The target was a type III secretion system chaperone from Hydrogenophaga sp., or possibly one domain of it.

Target sequence: MSPLPSPVQTVLEELGPLSDDVSTVALHDDNAWVVTYADDTQVVLTWCEEPPRLQTLTQVAQLDQALTNEHMEALLTFNLLSSQSQGARMAWSPQERSLYILRDLPEVQCDLTTLRDSLRSLLGTADYWREALMDDLNNAPRENNLTTGASQ

Starting minibinder sequence: HNSENLKGKEGWFYHKGDRVRFEVELPDEGIAEVSGVSVLSVEKLSENVYEPELEYKNRKGETVRVKVRVELDPKTREPVRVTVLN

Here is the predicted structure of the unmutated complex.
Amino acid sequence: MSPLPSPVQTVLEELGPLSDDVSTVALHDDNAWVVTYADDTQVVLTWCEEPPRLQTLTQVAQLDQALTNEHMEALLTFNLLSSQSQGARMAWSPQERSLYILRDLPEVQCDLTTLRDSLRSLLGTADYWREALMDDLNNAPRENNLTTGASQ
Amino acid sequence: HNSENLKGKEGWFYHKGDRVRFEVELPDEGIAEVSGVSVLSVEKLSENVYEPELEYKNRKGETVRVKVRVELDPKTREPVRVTVLN
């Protein structure tokens, strides 16, 4: 028996068939749903009970190095500015060296149209930040040379 | 008399028009309080054959991944055979 409400389960089961850009939806344990889009992008949807809500999560990037202080500051600033985040938040996993973006949808907002729009917005924000971070890291100077010339 | 504790785990996925709900008996699975299994990925081998990769915890509490072949009836699109591959 799934712990999530039947209307929410119905929406999740219909997300794939009723969305042209979704290729796969797979159930993980009774409360997590993984949505794979045609471009292989994935979002994890997890039903949470306290409070009742659908937590949506996608990976922004997995890095082979730690985030710089400048990137951490920018990400924390994003979390602060609600007009830019629209209820989403960035989170860093040092164990996985992975940056995630998450957004919670209250149960009353878990209709198909609202969910679909929210997921596309989340993915668009993730794409923007992934591109920005990868550009910076690929073009960054070597860090261990900076102590001799840089000041400051 | 093999029904007392012999329930297959239930997996679910949607892929390219197919809604697939299947049961599979997993080797060496641990104590499970849920009826589902984690479907990590779905590979479509042919029109009627899928090979999802599953994840579960074994009796030692270790996370194990196994691939399963799910064969569908060509007309009803319902699973007719489920085989553990590893």

All structures and binding outcomes described here were predicted by computation rather than measured.

## Variant 1: R19F/S38P

Consider R19F/S38P. Relative to the starting design, predicted affinity was greatly lowered. In the binder's second strand, R19 had formed a salt bridge with target E14 and rested against P17. In its third strand, S38 had leaned on target H28 and hydrogen-bonded to D29. Phenylalanine cannot form a salt bridge, and proline lacks both a hydroxyl and a backbone NH. Either could have mattered, but the variant had no reliable bound model to inspect.

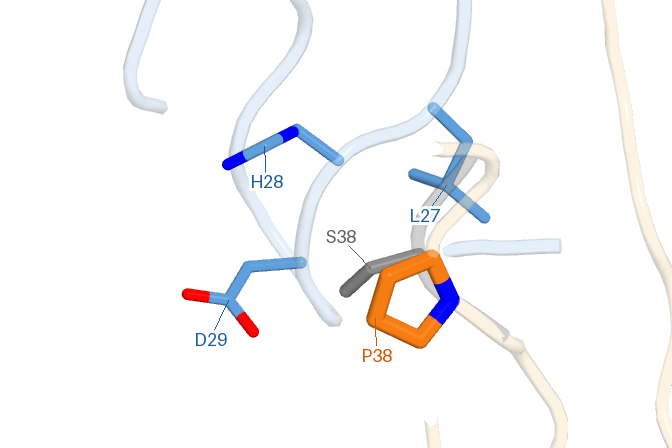
S38P beside target L27, H28 and D29, with the old side chain gray, the new one orange and the target's residues blue. Each close-up shows one of several predicted models, with close polar atoms joined by dashes; the text follows the consensus of the predictions, so the two can differ.

## Variant 2: V34N/V39L/L40K

Introduced into the running best, still the starting design, V34N/V39L/L40K produced a large loss in predicted binding, leaving the binder's placement uncertain. Binder V39, in the third strand, had packed against target A26 and made backbone hydrogen bonds to L27 and H28. Its neighbor L40 only grazed H28, and loop residue V34 had no lasting contact. Leucine is longer than valine and less inclined to form a strand, so V39L was a plausible cause, though not an isolated one.

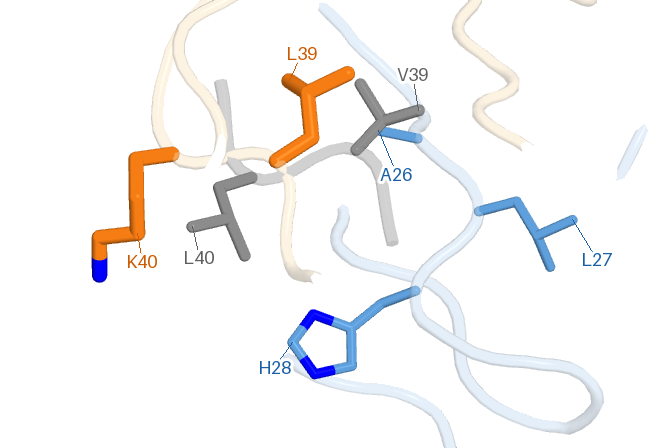
V39L and L40K with target A26, L27 and H28.

## Variant 3: Y14L

Here Y14L was examined, and predicted binding was sharply diminished. Y14, in the binder's first strand, had lain against target G16, P17, T24 and V25 while its backbone paired with V25. With leucine, no dependable complex emerged. Glycine and proline offer a shallow surface that suits a flat aromatic ring, and a shorter, branched side chain probably covered it poorly.

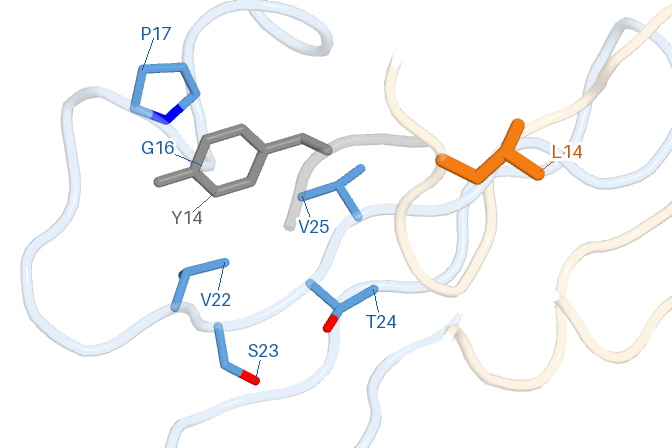
Y14L laid onto the earlier design's pose, with target G16, P17 and V22 through V25.

## Variant 4: K16Q/L40A

The modelled grip of the K16Q/L40A variant loosened greatly. Binder K16, in the loop after the first strand, had shared a backbone hydrogen bond with target S23, which glutamine could in principle also make. L40 had merely brushed H28. The old contacts did not explain so large a loss, and the new ones could not be assigned reliably.

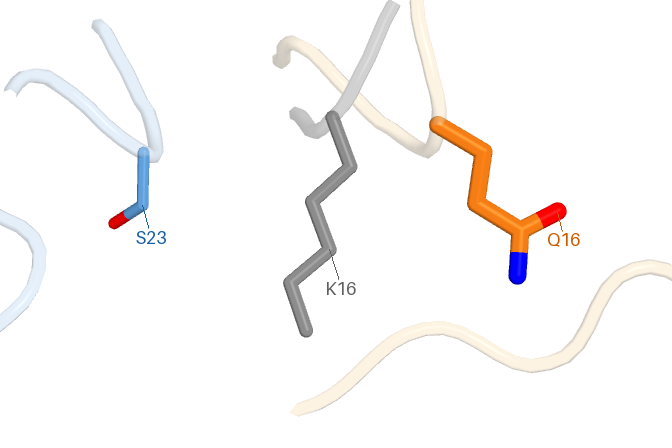
K16Q next to target S23.

## Variant 5: H15L/G36K

With H15L/G36K, predicted affinity fell far below that of the running best, and the binding mode became uncertain. Binder H15, in the first strand, had hydrogen-bonded to target T24, something a leucine side chain cannot do. The backbone of binder G36 had bonded to D30 in a target loop. Lysine might seem a good match for that acidic loop, but glycine permits backbone angles that other residues resist. Either mutation could have been responsible.

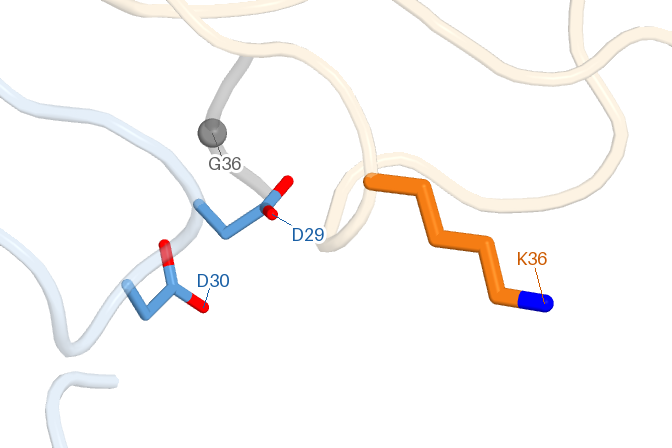
G36K laid onto the earlier design's pose, near target D29 and D30.

## Variant 6: Y14R

Placed in the running best, Y14R caused a steep drop in computed binding, with no trustworthy bound arrangement. Arginine is long and has a planar tip, and the target's acidic E13 and E14 lay nearby. However, the surface that binder Y14 had covered, from G16 and P17 across to V25, was uncharged. A flexible, charged side chain was probably a poor substitute for a rigid ring there.

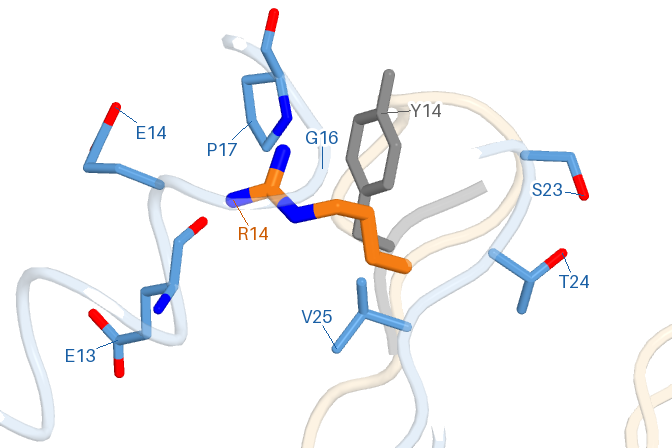
Y14R laid onto the earlier design's pose, with target E13, E14, G16, P17 and S23 through V25.

## Variant 7: Y14I

Y14I was examined next, and it strongly diminished predicted binding. Isoleucine favors strands, so it should have suited the binder's backbone pairing with target V25, yet the complex could not be modelled with confidence. Together with Y14L, this suggested that hydrophobicity and strand preference were not enough, and that tyrosine's reach toward target G16 and P17 mattered.

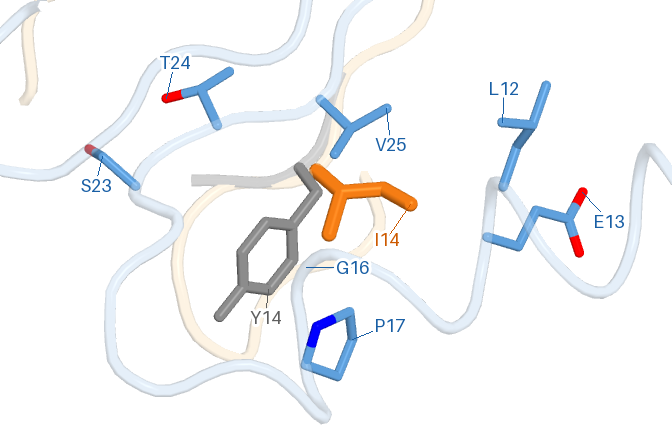
Y14I among target L12, E13, G16, P17 and S23 through V25.

## Variant 8: N2S/R19S

The predicted grip of the N2S/R19S variant tightened. Binder position 2, in a loop, had no persistent target contact before or after. At position 19, serine gave up arginine's salt bridge with target E14 and only skimmed E13 and P17. These contacts did not explain the gain, and neither mutation was tested alone. The salt bridge was evidently dispensable, perhaps because exposed ion pairs compete with water, so its loss alone was unlikely to account for R19F/S38P. This variant became the running best.

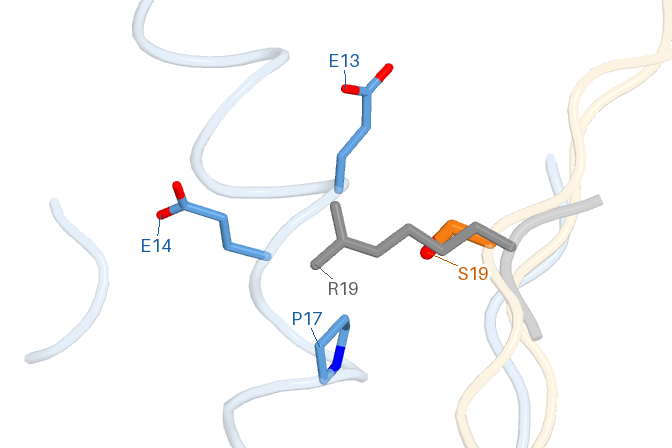
R19S with target E13, E14 and P17.

## Variant 9: V37S/L40F/V42S

Consider V37S/L40F/V42S. Predicted affinity was far lower than for the running best, and no clear docking emerged. Binder V37, in a loop, had lightly touched target L27 and D29. In the third strand, L40 had grazed H28 and V42 had packed against T24. The serines removed nonpolar surface while phenylalanine added bulk, which together may have unsettled this edge of the binder.

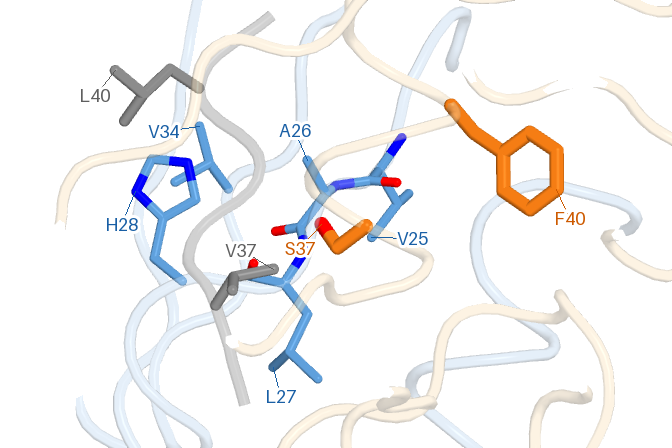
L40F and V37S laid onto the earlier design's pose, with target V25 through H28 and V34.

## Variant 10: Y14W

Introduced into the running best, Y14W produced a large loss in predicted binding. Binder Y14 had by now been packing against target S23 as well as G16, P17, T24 and V25. Tryptophan kept the aromatic character but gave no credible bound structure. Its fused rings are wider and it lacks the hydroxyl, so the site appeared to select for tyrosine's particular shape and chemistry.

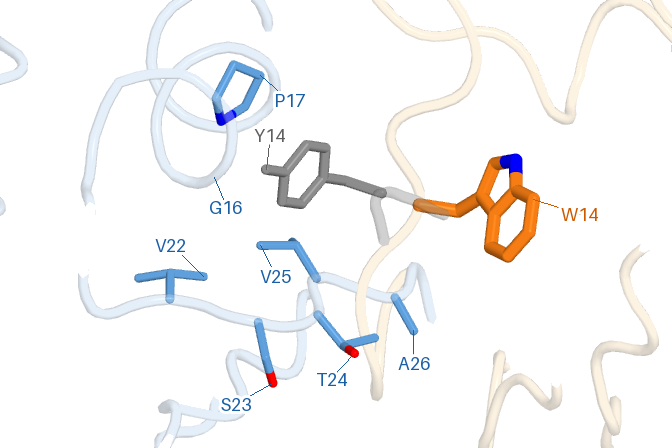
Y14W laid onto the earlier design's pose, with target G16, P17 and V22 through A26.

## Variant 11: E10L/F13V/S35A

Here E10L/F13V/S35A was examined. Modelled binding was greatly diminished, and the new contacts were uncertain. Binder F13, in the first strand, had rested on target A26, whose small side chain leaves room for a large partner that valine may have failed to fill. Binder E10, earlier in that strand, had no regular contact, and loop residue S35 only brushed D30. F13V was thus the likeliest cause, though unproven.

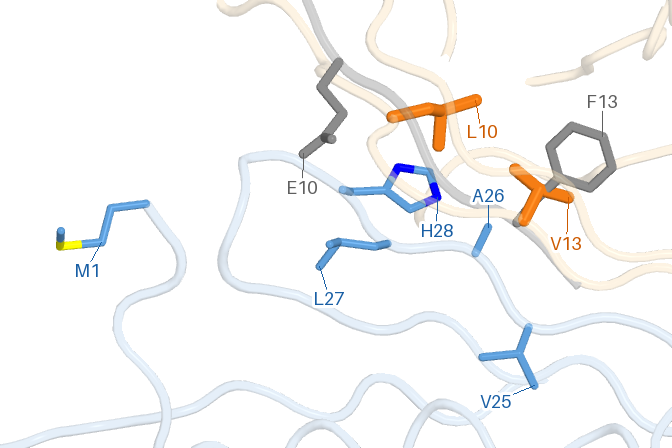
F13V and E10L with target M1 and V25 through H28.

## Variant 12: E10R/Y14E/S35D

The computed grip of the E10R/Y14E/S35D variant loosened drastically, to the point that its position was unclear. Glutamate replaced the ring of binder Y14 with a negative charge over the uncharged patch around target G16 and P17. S35D put another near target D30, while E10R changed a residue with no stable contact. Earlier results at position 14 made Y14E a sufficient explanation, though repulsion from D30 may have contributed.

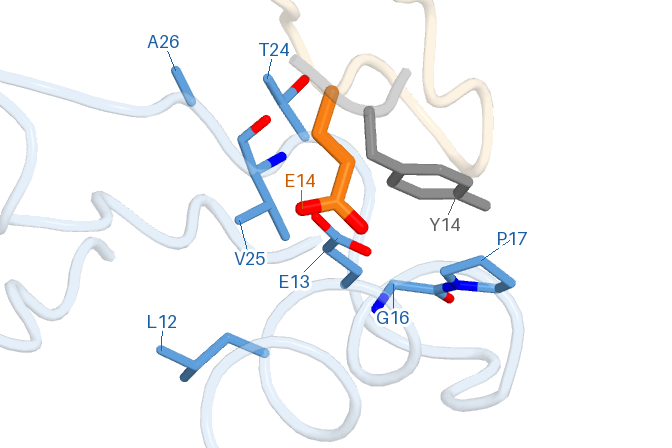
Y14E laid onto the earlier design's pose, with target L12, E13, G16, P17 and T24 through A26.

## Variant 13: E10D/F13W

With E10D/F13W, predicted affinity was greatly lowered relative to the running best, and no convincing complex formed. Tryptophan may have been too large for the space binder F13 had occupied over target A26. Given F13V, that would imply a narrow size preference. However, aspartate is a poor strand former, so E10D could have weakened the first strand even though E10 made no sustained contact.

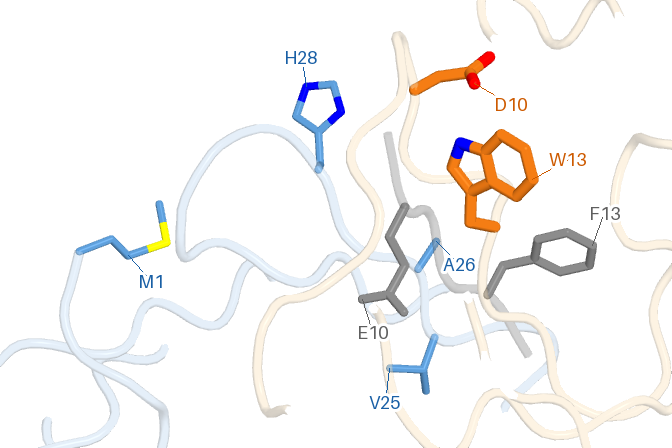
F13W and E10D with target M1, V25, A26 and H28.

## Variant 14: G11A

Added to the running best, G11A produced a gain in predicted binding. Neither glycine nor alanine at this first-strand position held a contact with the target. Elsewhere, the backbone of binder G36 gained a hydrogen bond to target D29, while S38 lost one to D29 and F13 lost its packing on A26. The benefit was presumably indirect: alanine restricts the backbone and may have steadied the strand just before W12, which paired with target L27. G11A was carried forward with N2S/R19S.

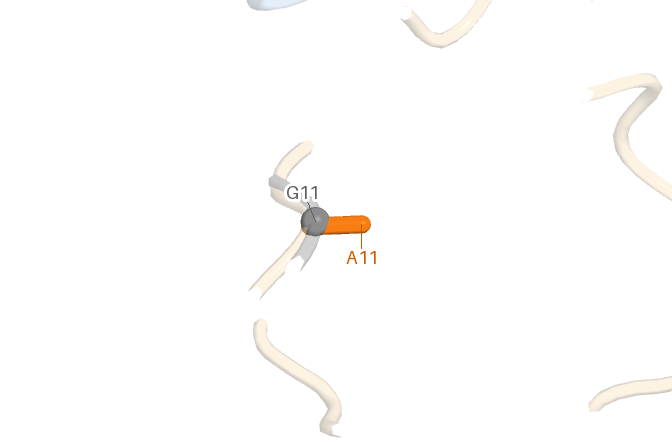
G11A, with no target residue close enough to be drawn.

## Variant 15: L26I/A32G/L40I

When L26I/A32G/L40I was examined, predicted binding was enhanced. Binder positions 26, in the second strand, and 32, in a loop, had no consistent target contact before or after. I40 grazed target H28 just as leucine had, while binder F13 regained its packing on A26. Isoleucine's preference for strands may have firmed up the binder's sheet, but no single mutation could be credited. All three joined the running best.

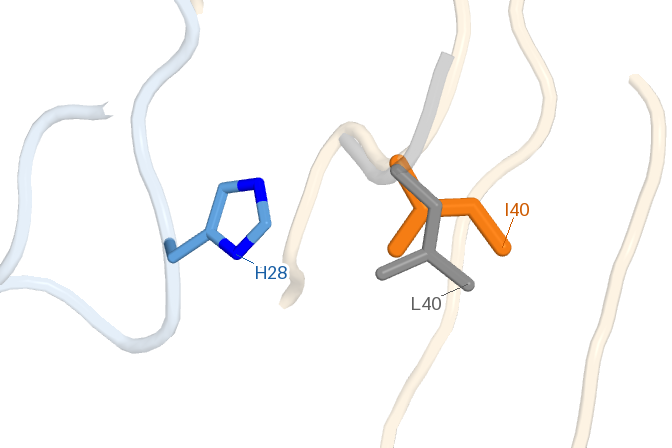
L40I beside target H28.

## Variant 16: R21Q/S38H

The predicted grip of the R21Q/S38H variant loosened severely, leaving no reliable model of the interface. Binder R21, in the second strand, had formed a salt bridge with E13 on the target's helix, which neutral glutamine could not preserve. Binder S38 had packed against H28 and bonded to the backbone of D29, where a histidine ring might have fitted awkwardly. The two effects could not be separated.

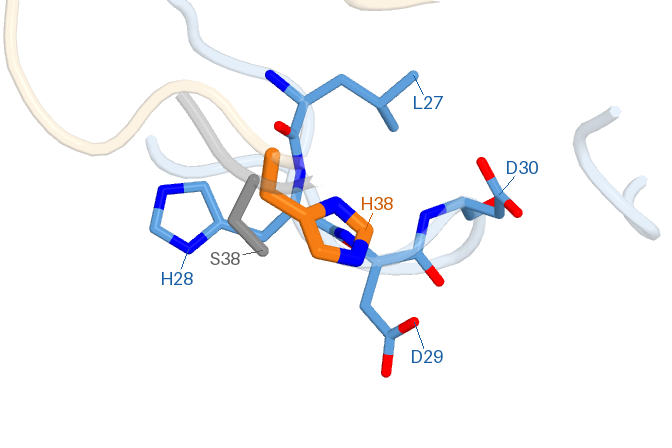
S38H laid onto the earlier design's pose, with target L27 through D30.

## Variant 17: E10K/F13Y/S35D

Consider E10K/F13Y/S35D. Computed affinity was far below that of the running best, and the binder's placement was unresolved. F13Y added a hydroxyl to the ring lying on target A26, possibly burying a polar group without a partner. S35D placed an acid beside target D29, which serine had lightly touched, and E10K reversed a charge outside the contact surface. Every replacement of binder F13 had fared badly, but always alongside other mutations.

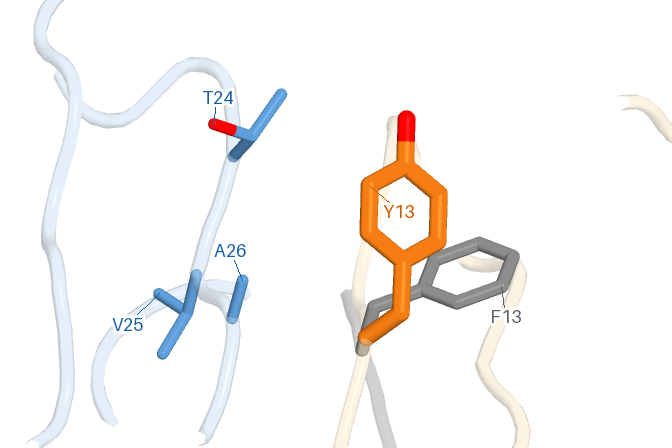
F13Y with target T24, V25 and A26.

## Variant 18: E10M/S38R

Introduced into the running best, E10M/S38R produced essentially no net change in predicted binding. Binder M10, like glutamate, stayed off the target. R38 packed against target H28 and D29, without serine's hydrogen bond to the D29 backbone. Binder H15 gained a bond to the backbone of S23, but K16 lost its own, and Y14 lost its packing on S23 and T24. Gains and losses may have cancelled. Position 38 could evidently accept a long side chain, so size alone did not explain R21Q/S38H. The running best was unchanged.

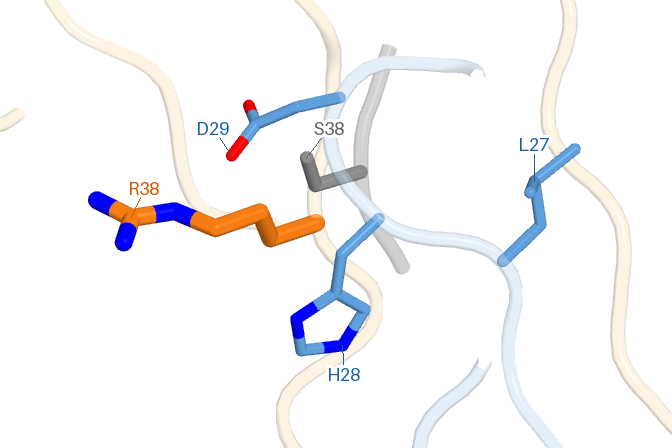
S38R with target L27, H28 and D29.

## The resulting design

The best design overall carried N2S/G11A/R19S/L26I/A32G/L40I. It was predicted to bind far better than the starting design, with a confidently modelled interface.

Final sequence: HSSENLKGKEAWFYHKGDSVRFEVEIPDEGIGEVSGVSVISVEKLSENVYEPELEYKNRKGETVRVKVRVELDPKTREPVRVTVLN

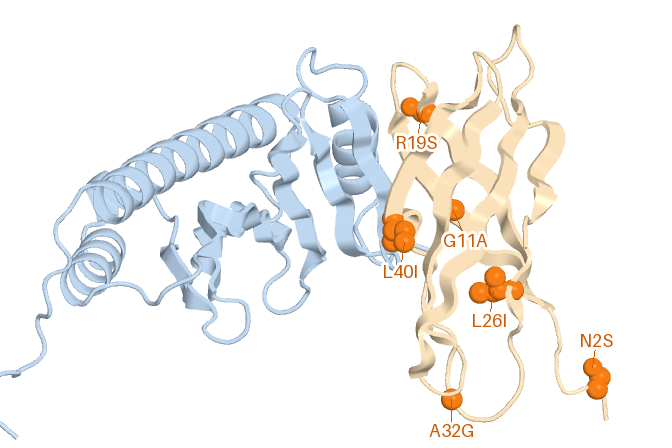
The whole final complex, with the target pale blue, the binder pale orange and the side chains that differ from the start as orange spheres.

## What the target wanted from a binder

The predictions favored backbone pairing along the target's strand from S23 to H28 and on into the loop at D29. Binder W12 and V39 bonded to L27, Y14 to V25, K16 to S23, and G36 and V37 to D29.

Among side chains, the clearest preference was for tyrosine at binder position 14, covering target G16, P17 and the adjacent strand. Leucine, isoleucine, arginine and tryptophan each sharply reduced predicted binding there. The large ring of W12 lay against target E13, V25, L27 and W33, but was never varied. Evidence from combined mutations favored keeping phenylalanine at 13 and valine at 39 against A26, a hydrogen-bonding side chain at 15 for T24, arginine at 21 for E13, and glycine at 36. Position 38 accommodated serine or arginine beside H28.

The predictions argued against resizing the aromatic residues and, less firmly, against proline at 38 or an acid at 35 near target D29 and D30. They did not require the salt bridge to E14. The gains came at positions with little or no target contact in the improved designs, which favored preserving the central contacts while adjusting the residues that support them.